Engineer: The target is a putative RNA-binding protein from Actinomycetes: MPAQLPSDAISVRVDSWTWAVRLFKTRSQAATACRSGHVRVNGTSAKAAQQVKAGDEVRVRVSGIERIVVVVKPITKRVSAVLAADCLQDNSPPQPPPELIASIPRRDRGAGRPTKRERRDLEKLRGLEP

The starting nanobody is: EVQLVESGGGLVQPGGSLRLSCAASGFSISDSLMSWVRQAPGKGLEWIGRIGALGTTNYNPSLESLVTISRDNSKNTLYLQMNSLRAEDTATYYCARVSEGKGSPYSFDGMDVWGQGTTVTVSS

Here is the predicted structure of the unmutated complex.
Amino acid sequence: MPAQLPSDAISVRVDSWTWAVRLFKTRSQAATACRSGHVRVNGTSAKAAQQVKAGDEVRVRVSGIERIVVVVKPITKRVSAVLAADCLQDNSPPQPPPELIASIPRRDRGAGRPTKRERRDLEKLRGLEP
Amino acid sequence: EVQLVESGGGLVQPGGSLRLSCAASGFSISDSLMSWVRQAPGKGLEWIGRIGALGTTNYNPSLESLVTISRDNSKNTLYLQMNSLRAEDTATYYCARVSEGKGSPYSFDGMDVWGQGTTVTVSS
């Protein structure tokens, strides 16, 4: 049986909430991100203790990637990834993974990974461009 | 062995509808966060939506009016209903399971099981 979601508070600290919904792996990382300016609430940099409530937009920047979420349930305790999905609305833009399941269609390129020589040739072309 | 297999793709006329299936084995979709993702020719991956264990769905806002995600727990099968299809919906459609421990649950690198994809072509 899935675990019950924790009781909703009216509001919760943004560092606690972003950890609770698994935007950060640890609470310390979440607090540090707030102090470093990597967490915004409703468009404004957020202090770790800043309260968020249902309807607030939270943006987090982790390793150069921005996540944009809206608070649905301001839970205070960390939940599984499955239950975290019920606590936010994810509006983050799509992004390609580094190694796609299928390669970008380049049918005429010989249907394979570039050889060592091909990589050198590509690097020369890049070096010649302004 | 954990596996996802998509089916139901094919040729459909503009304005048509299609239901894709994703059969899961080796785990229960009723306890999992499941996603649909598509890749149009020459484009990157585009997230369509997901369904959580409690049945809560979240959709890409640009697709929300066109798609519905559902599941049948007795068949361990995830569905994607698509309506009012357009040529721009031509793509390979994948289902994926979101990992509890690998990567971020909110990005493609957090999806640990992928199907092989089923191709939908929307054309006259």

Analyst: Every structure and outcome here comes from prediction, and nothing is measured.

Engineer: Numbering each chain sequentially, what does E100->D in the binder's CDR3 do?

Analyst: It ranks far higher and becomes the working design. The start has no reliable placement on the target, whereas D100 hydrogen-bonds to the backbone of target A81 and V82 and rests against V82. The shorter side chain probably holds the same negative charge at a better distance from that helix.

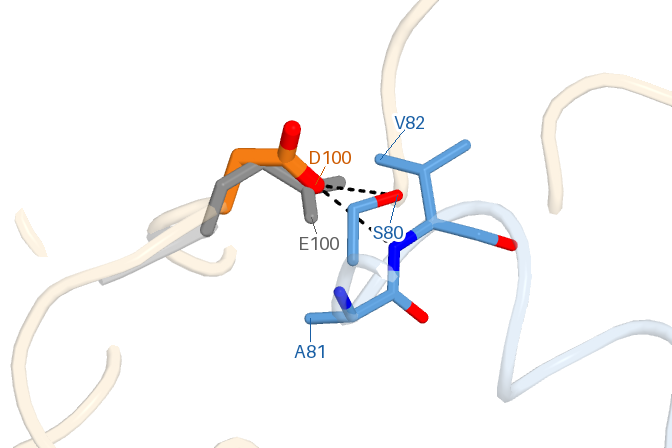
E100->D beside target S80, A81 and V82, with the old side chain gray, the new one orange and target residues blue. Here and below, any dashes link polar atoms that lie close in one sampled model; only those that persist from model to model count as bonds in the text.

Engineer: What about Y106->P/S107->G/F108->P, further along CDR3?

Analyst: That candidate ranks far lower. Y106 touches target V21, R22, L23 and R67, F108 lies against target P94, P96 and P97, and all three original residues hydrogen-bond to the backbone of target Q95. Their replacements hold no steady contact, and framework W47 loses its packing too. Proline lacks both an aromatic ring and a backbone NH, which may explain the loss.

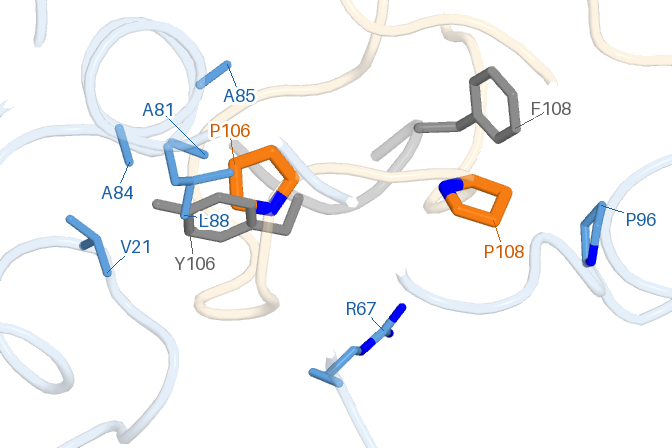
Y106->P and F108->P, with target residues including V21, R67 and P96.

Engineer: And Y59->L/S104->N/M111->F, spanning CDR2 and CDR3?

Analyst: This ranks higher, so all three carry forward. S104 only grazes target R22, while the longer amide of N104 hydrogen-bonds to target Q95. F111 sits against target P94 as methionine does, and position 59 still just brushes target N91. The new bond may help, but the pose shifts and no mutation is isolated.

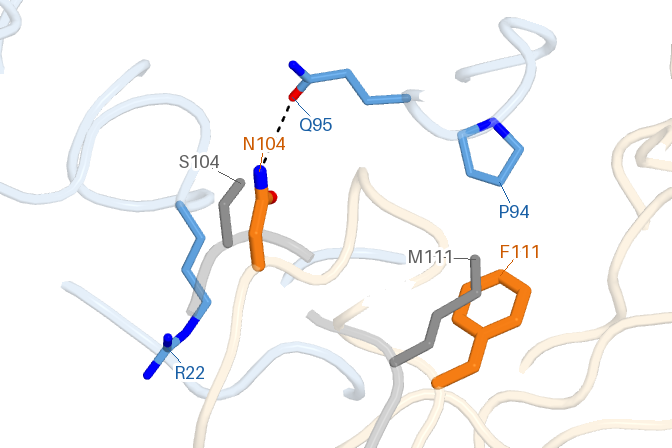
M111->F and S104->N near target R22, P94 and Q95.

Engineer: How does L33->D in CDR1 fare?

Analyst: It ranks far below the working design. Leucine covers target V82 and A85, but aspartate keeps only V82, and a charge probably suits this nonpolar patch poorly. The binder shifts, gaining backbone bonds to target D86 but losing the salt bridge from its R50 to target D90.

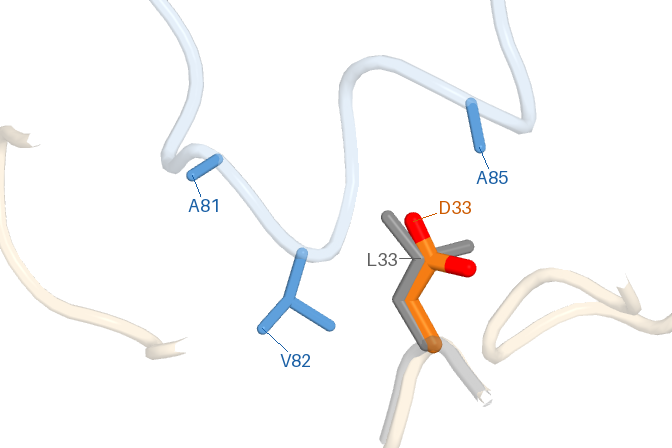
L33->D beside target A81, V82 and A85.

Engineer: What happens with R50->K/L59->T/F111->L?

Analyst: The ranking falls sharply. In CDR2, R50 forms a salt bridge with target D90 and bonds to its backbone, while K50 hardly reaches it, perhaps because lysine lacks arginine's broad, branched tip. T59 stays marginal, L111 loses target P94, and binder W47 leaves target N91 through P93. Any of the three mutations could contribute.

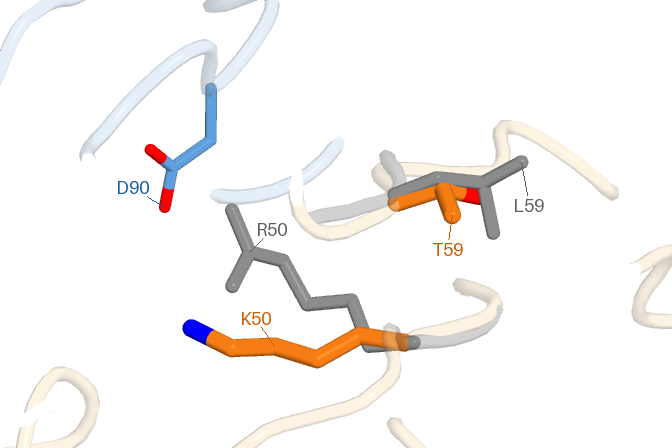
R50->K and L59->T near target D90.

Engineer: And D31->N/S32->K/L59->Y?

Analyst: It ranks about level, so the working design stays. CDR1 positions 31 and 32 only skim target V82 before and after, as position 59 does target N91. These side chains seem peripheral enough to tolerate the changes.

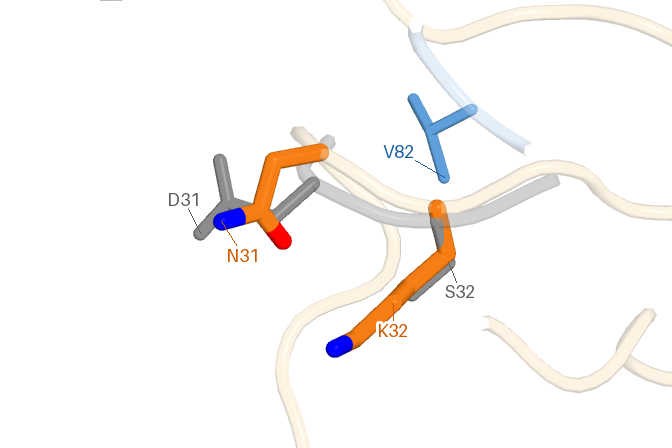
D31->N and S32->K near target V82.

Engineer: What does L54->P/N58->I do in CDR2?

Analyst: It ranks far lower, with no dependable docking. In the working design, L54 leans on target D86, and N58 touches target D90 and hydrogen-bonds to N91. Isoleucine's side chain cannot make that bond, and proline may distort the loop.

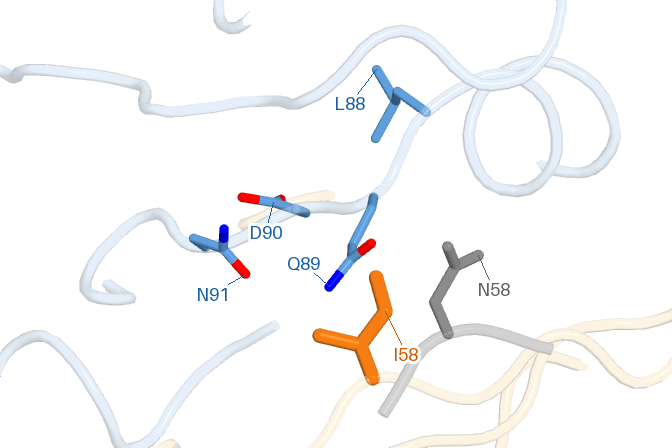
N58->I with target L88, Q89, D90 and N91.

Engineer: How about L59->Y/K102->G/S107->Y?

Analyst: This also ranks far lower, and its placement is uncertain. K102 has no lasting contact to lose, and Y59 is tolerated in earlier candidates. That casts suspicion on position 107, where a small serine fits against target Q95 and tyrosine may be too bulky.

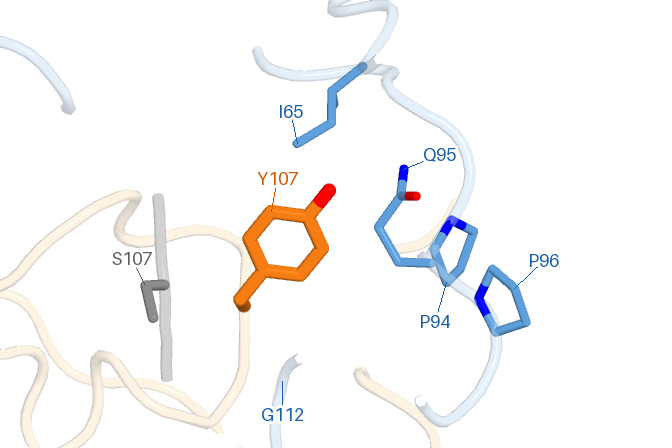
S107->Y among target residues including P94, Q95 and P96.

Engineer: What comes of L54->F/Y106->F/F108->W?

Analyst: The candidate ranks lower. F54 reaches beyond target D86 to P2, L5 and L83, and W108 adds a bond to the backbone of target P94. But F106, lacking tyrosine's hydroxyl, loses the bond to target V21's backbone, and its own backbone bond to target R67 goes too. Those losses may outweigh the added contacts.

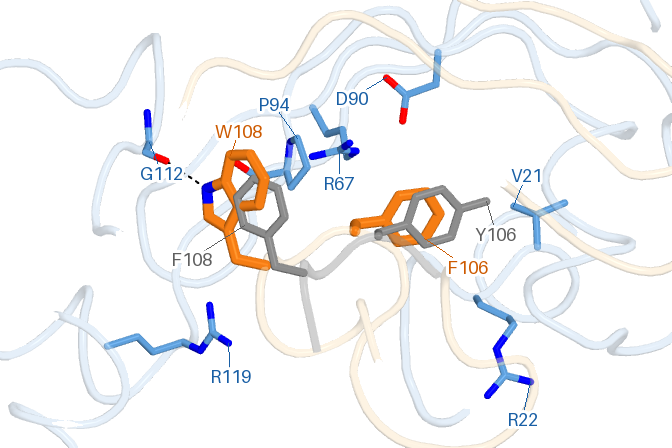
Y106->F and F108->W, with target residues including V21, R67 and P94.

Engineer: And D100->W/S107->Y?

Analyst: It ranks far lower, without a trustworthy pose. D100 hydrogen-bonds to target S80 and the V82 backbone, and tryptophan cannot accept bonds as a carboxylate does. Y107 again puts bulk where serine meets target Q95, so either mutation could be responsible.

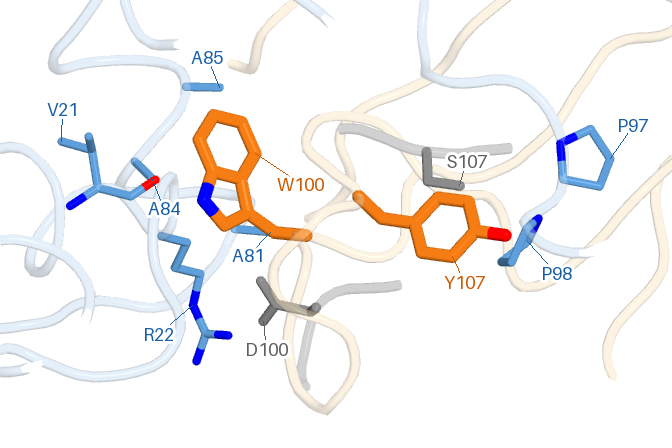
S107->Y and D100->W laid onto the working design's pose, near target residues including R22, A81 and P97.

Engineer: What about D100->Y/F108->W?

Analyst: That ranks lower. Y100 gives up the bonds to target S80 and V82 and merely grazes A81. W108 keeps target P94 and Q95 and adds P96, while CDR2 gains bonds to target D86. Losing aspartate is a plausible cost, though W108 is never seen alone.

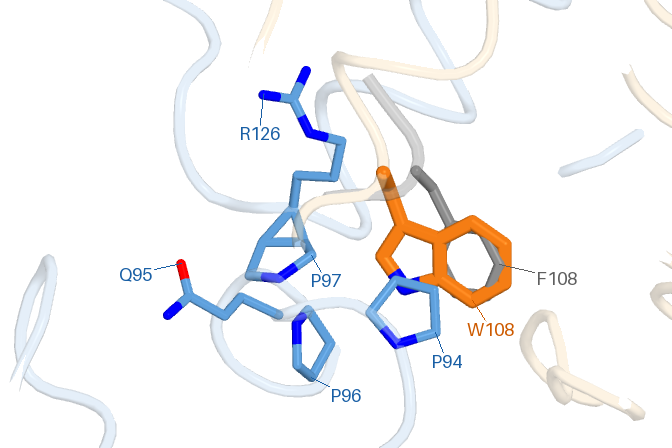
F108->W beside target P94, Q95, P96, P97 and R126.

Engineer: Where does N58->F/Y106->R/F108->P land?

Analyst: Far lower, and no convincing complex emerges. It removes the amide that bonds to target N91 and the rings lying on target L23 and P94. R106 would also bring positive charge near target R22 and R67, which may repel it.

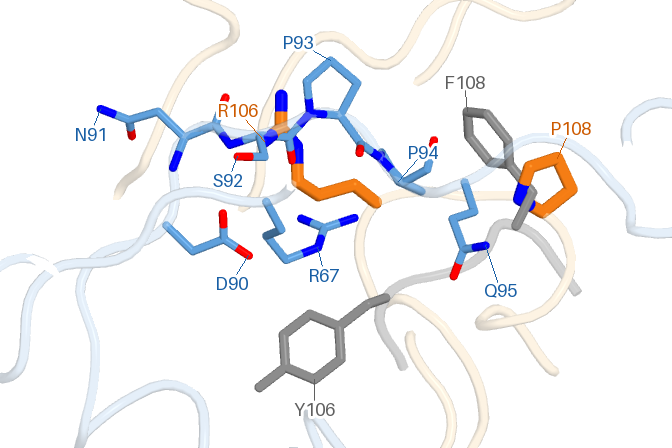
Y106->R and F108->P laid onto the working design's pose, with target residues including R67, P94 and Q95.

Engineer: And L59->Y/G103->F?

Analyst: It ranks lower. L59 and G103 lightly touch target N91 and R22 respectively, while neither replacement keeps a stable contact, and the binder sits differently. Such faint contacts don't explain the result, though CDR3 may need glycine's flexibility here.

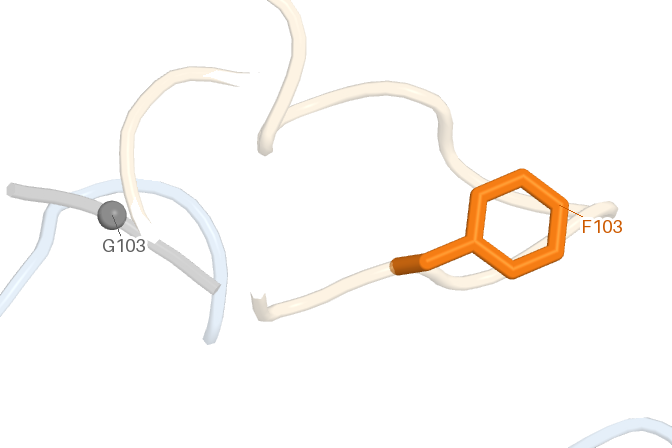
G103->F, with no target residue close enough to be drawn.

Engineer: How does L59->W/F108->H compare?

Analyst: It ranks far lower and cannot be placed reliably. F108 lies on target P94 and pairs backbones with Q95, and the smaller, more polar histidine probably suits that proline less well. Tryptophan's bulk near target N91 could also matter.

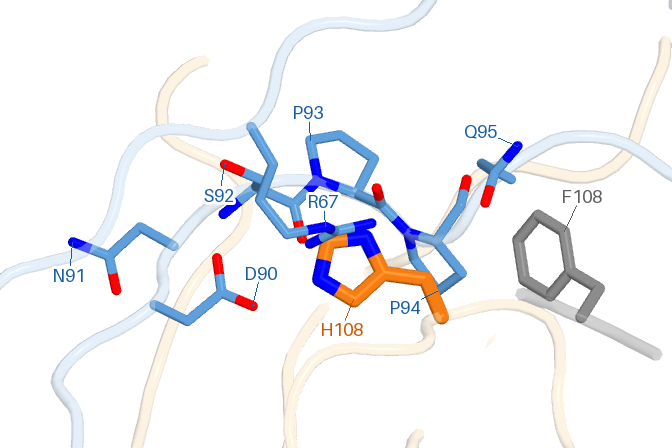
F108->H laid onto the working design's pose, with target residues including P93, P94 and Q95.

Engineer: What does G52->R/K102->G do?

Analyst: It ranks higher and becomes the working design. G52 in CDR2 has no steady contact, but R52 reaches the backbone of target A85 and L88 with hydrogen bonds, rests on A85 and bonds to Q89. Position 102 stays out of contact, so arginine's reach is the likelier cause, though it isn't isolated. As the pose shifts, the bond to target N91 passes from binder N58 to the L59 backbone, and binder R50 nears the like-charged target R67.

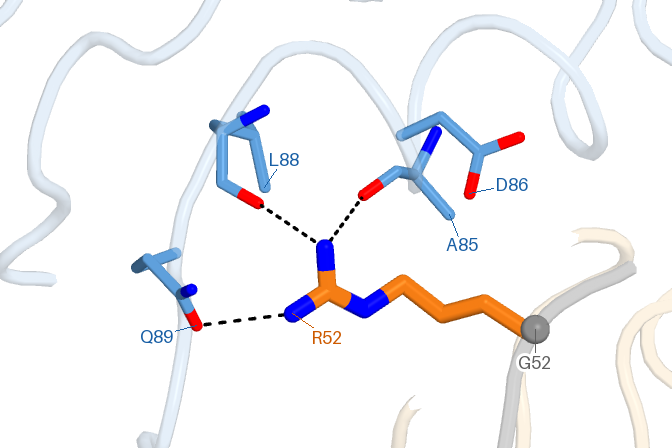
G52->R beside target A85, D86, L88 and Q89.

Engineer: Which design ranks highest overall?

Analyst: The one carrying G52->R/Y59->L/E100->D/K102->G/S104->N/M111->F. It ranks far above the start, with a confidently predicted interface: EVQLVESGGGLVQPGGSLRLSCAASGFSISDSLMSWVRQAPGKGLEWIGRIRALGTTNLNPSLESLVTISRDNSKNTLYLQMNSLRAEDTATYYCARVSDGGGNPYSFDGFDVWGQGTTVTVSS

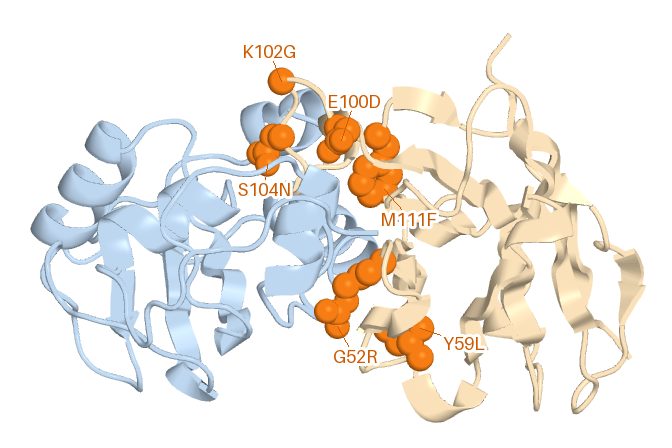
The final complex, with the target pale blue, the binder pale orange and side chains that differ from the start as orange spheres.

Engineer: So what does this target want from a binder?

Analyst: The predictions favor polar side chains that reach its exposed backbone. That means a short carboxylate at binder position 100 for target S80 through V82, arginine at 52 for target A85, L88 and Q89, and arginine at 50 for target D90, with the amide of binder N58 alongside.

They also favor covering its nonpolar surfaces. Binder L33 sits on target A85, while binder W47, F108 and F111 gather around target P94. Binder Y106 does both jobs, lying against target R22, L23 and R67 while bonding to V21, and the backbones of Y106 and F108 pair with target Q95.

They disfavor aspartate at binder position 33 and glutamate at 100. Judging from combined mutations only, they also argue against aromatics at 100, bulky rings at 103 or 107, lysine at 50, nonpolar residues at 58, proline at 54, and replacing Y106 or F108, even with similar rings. Positions 31 and 32 look freer to vary.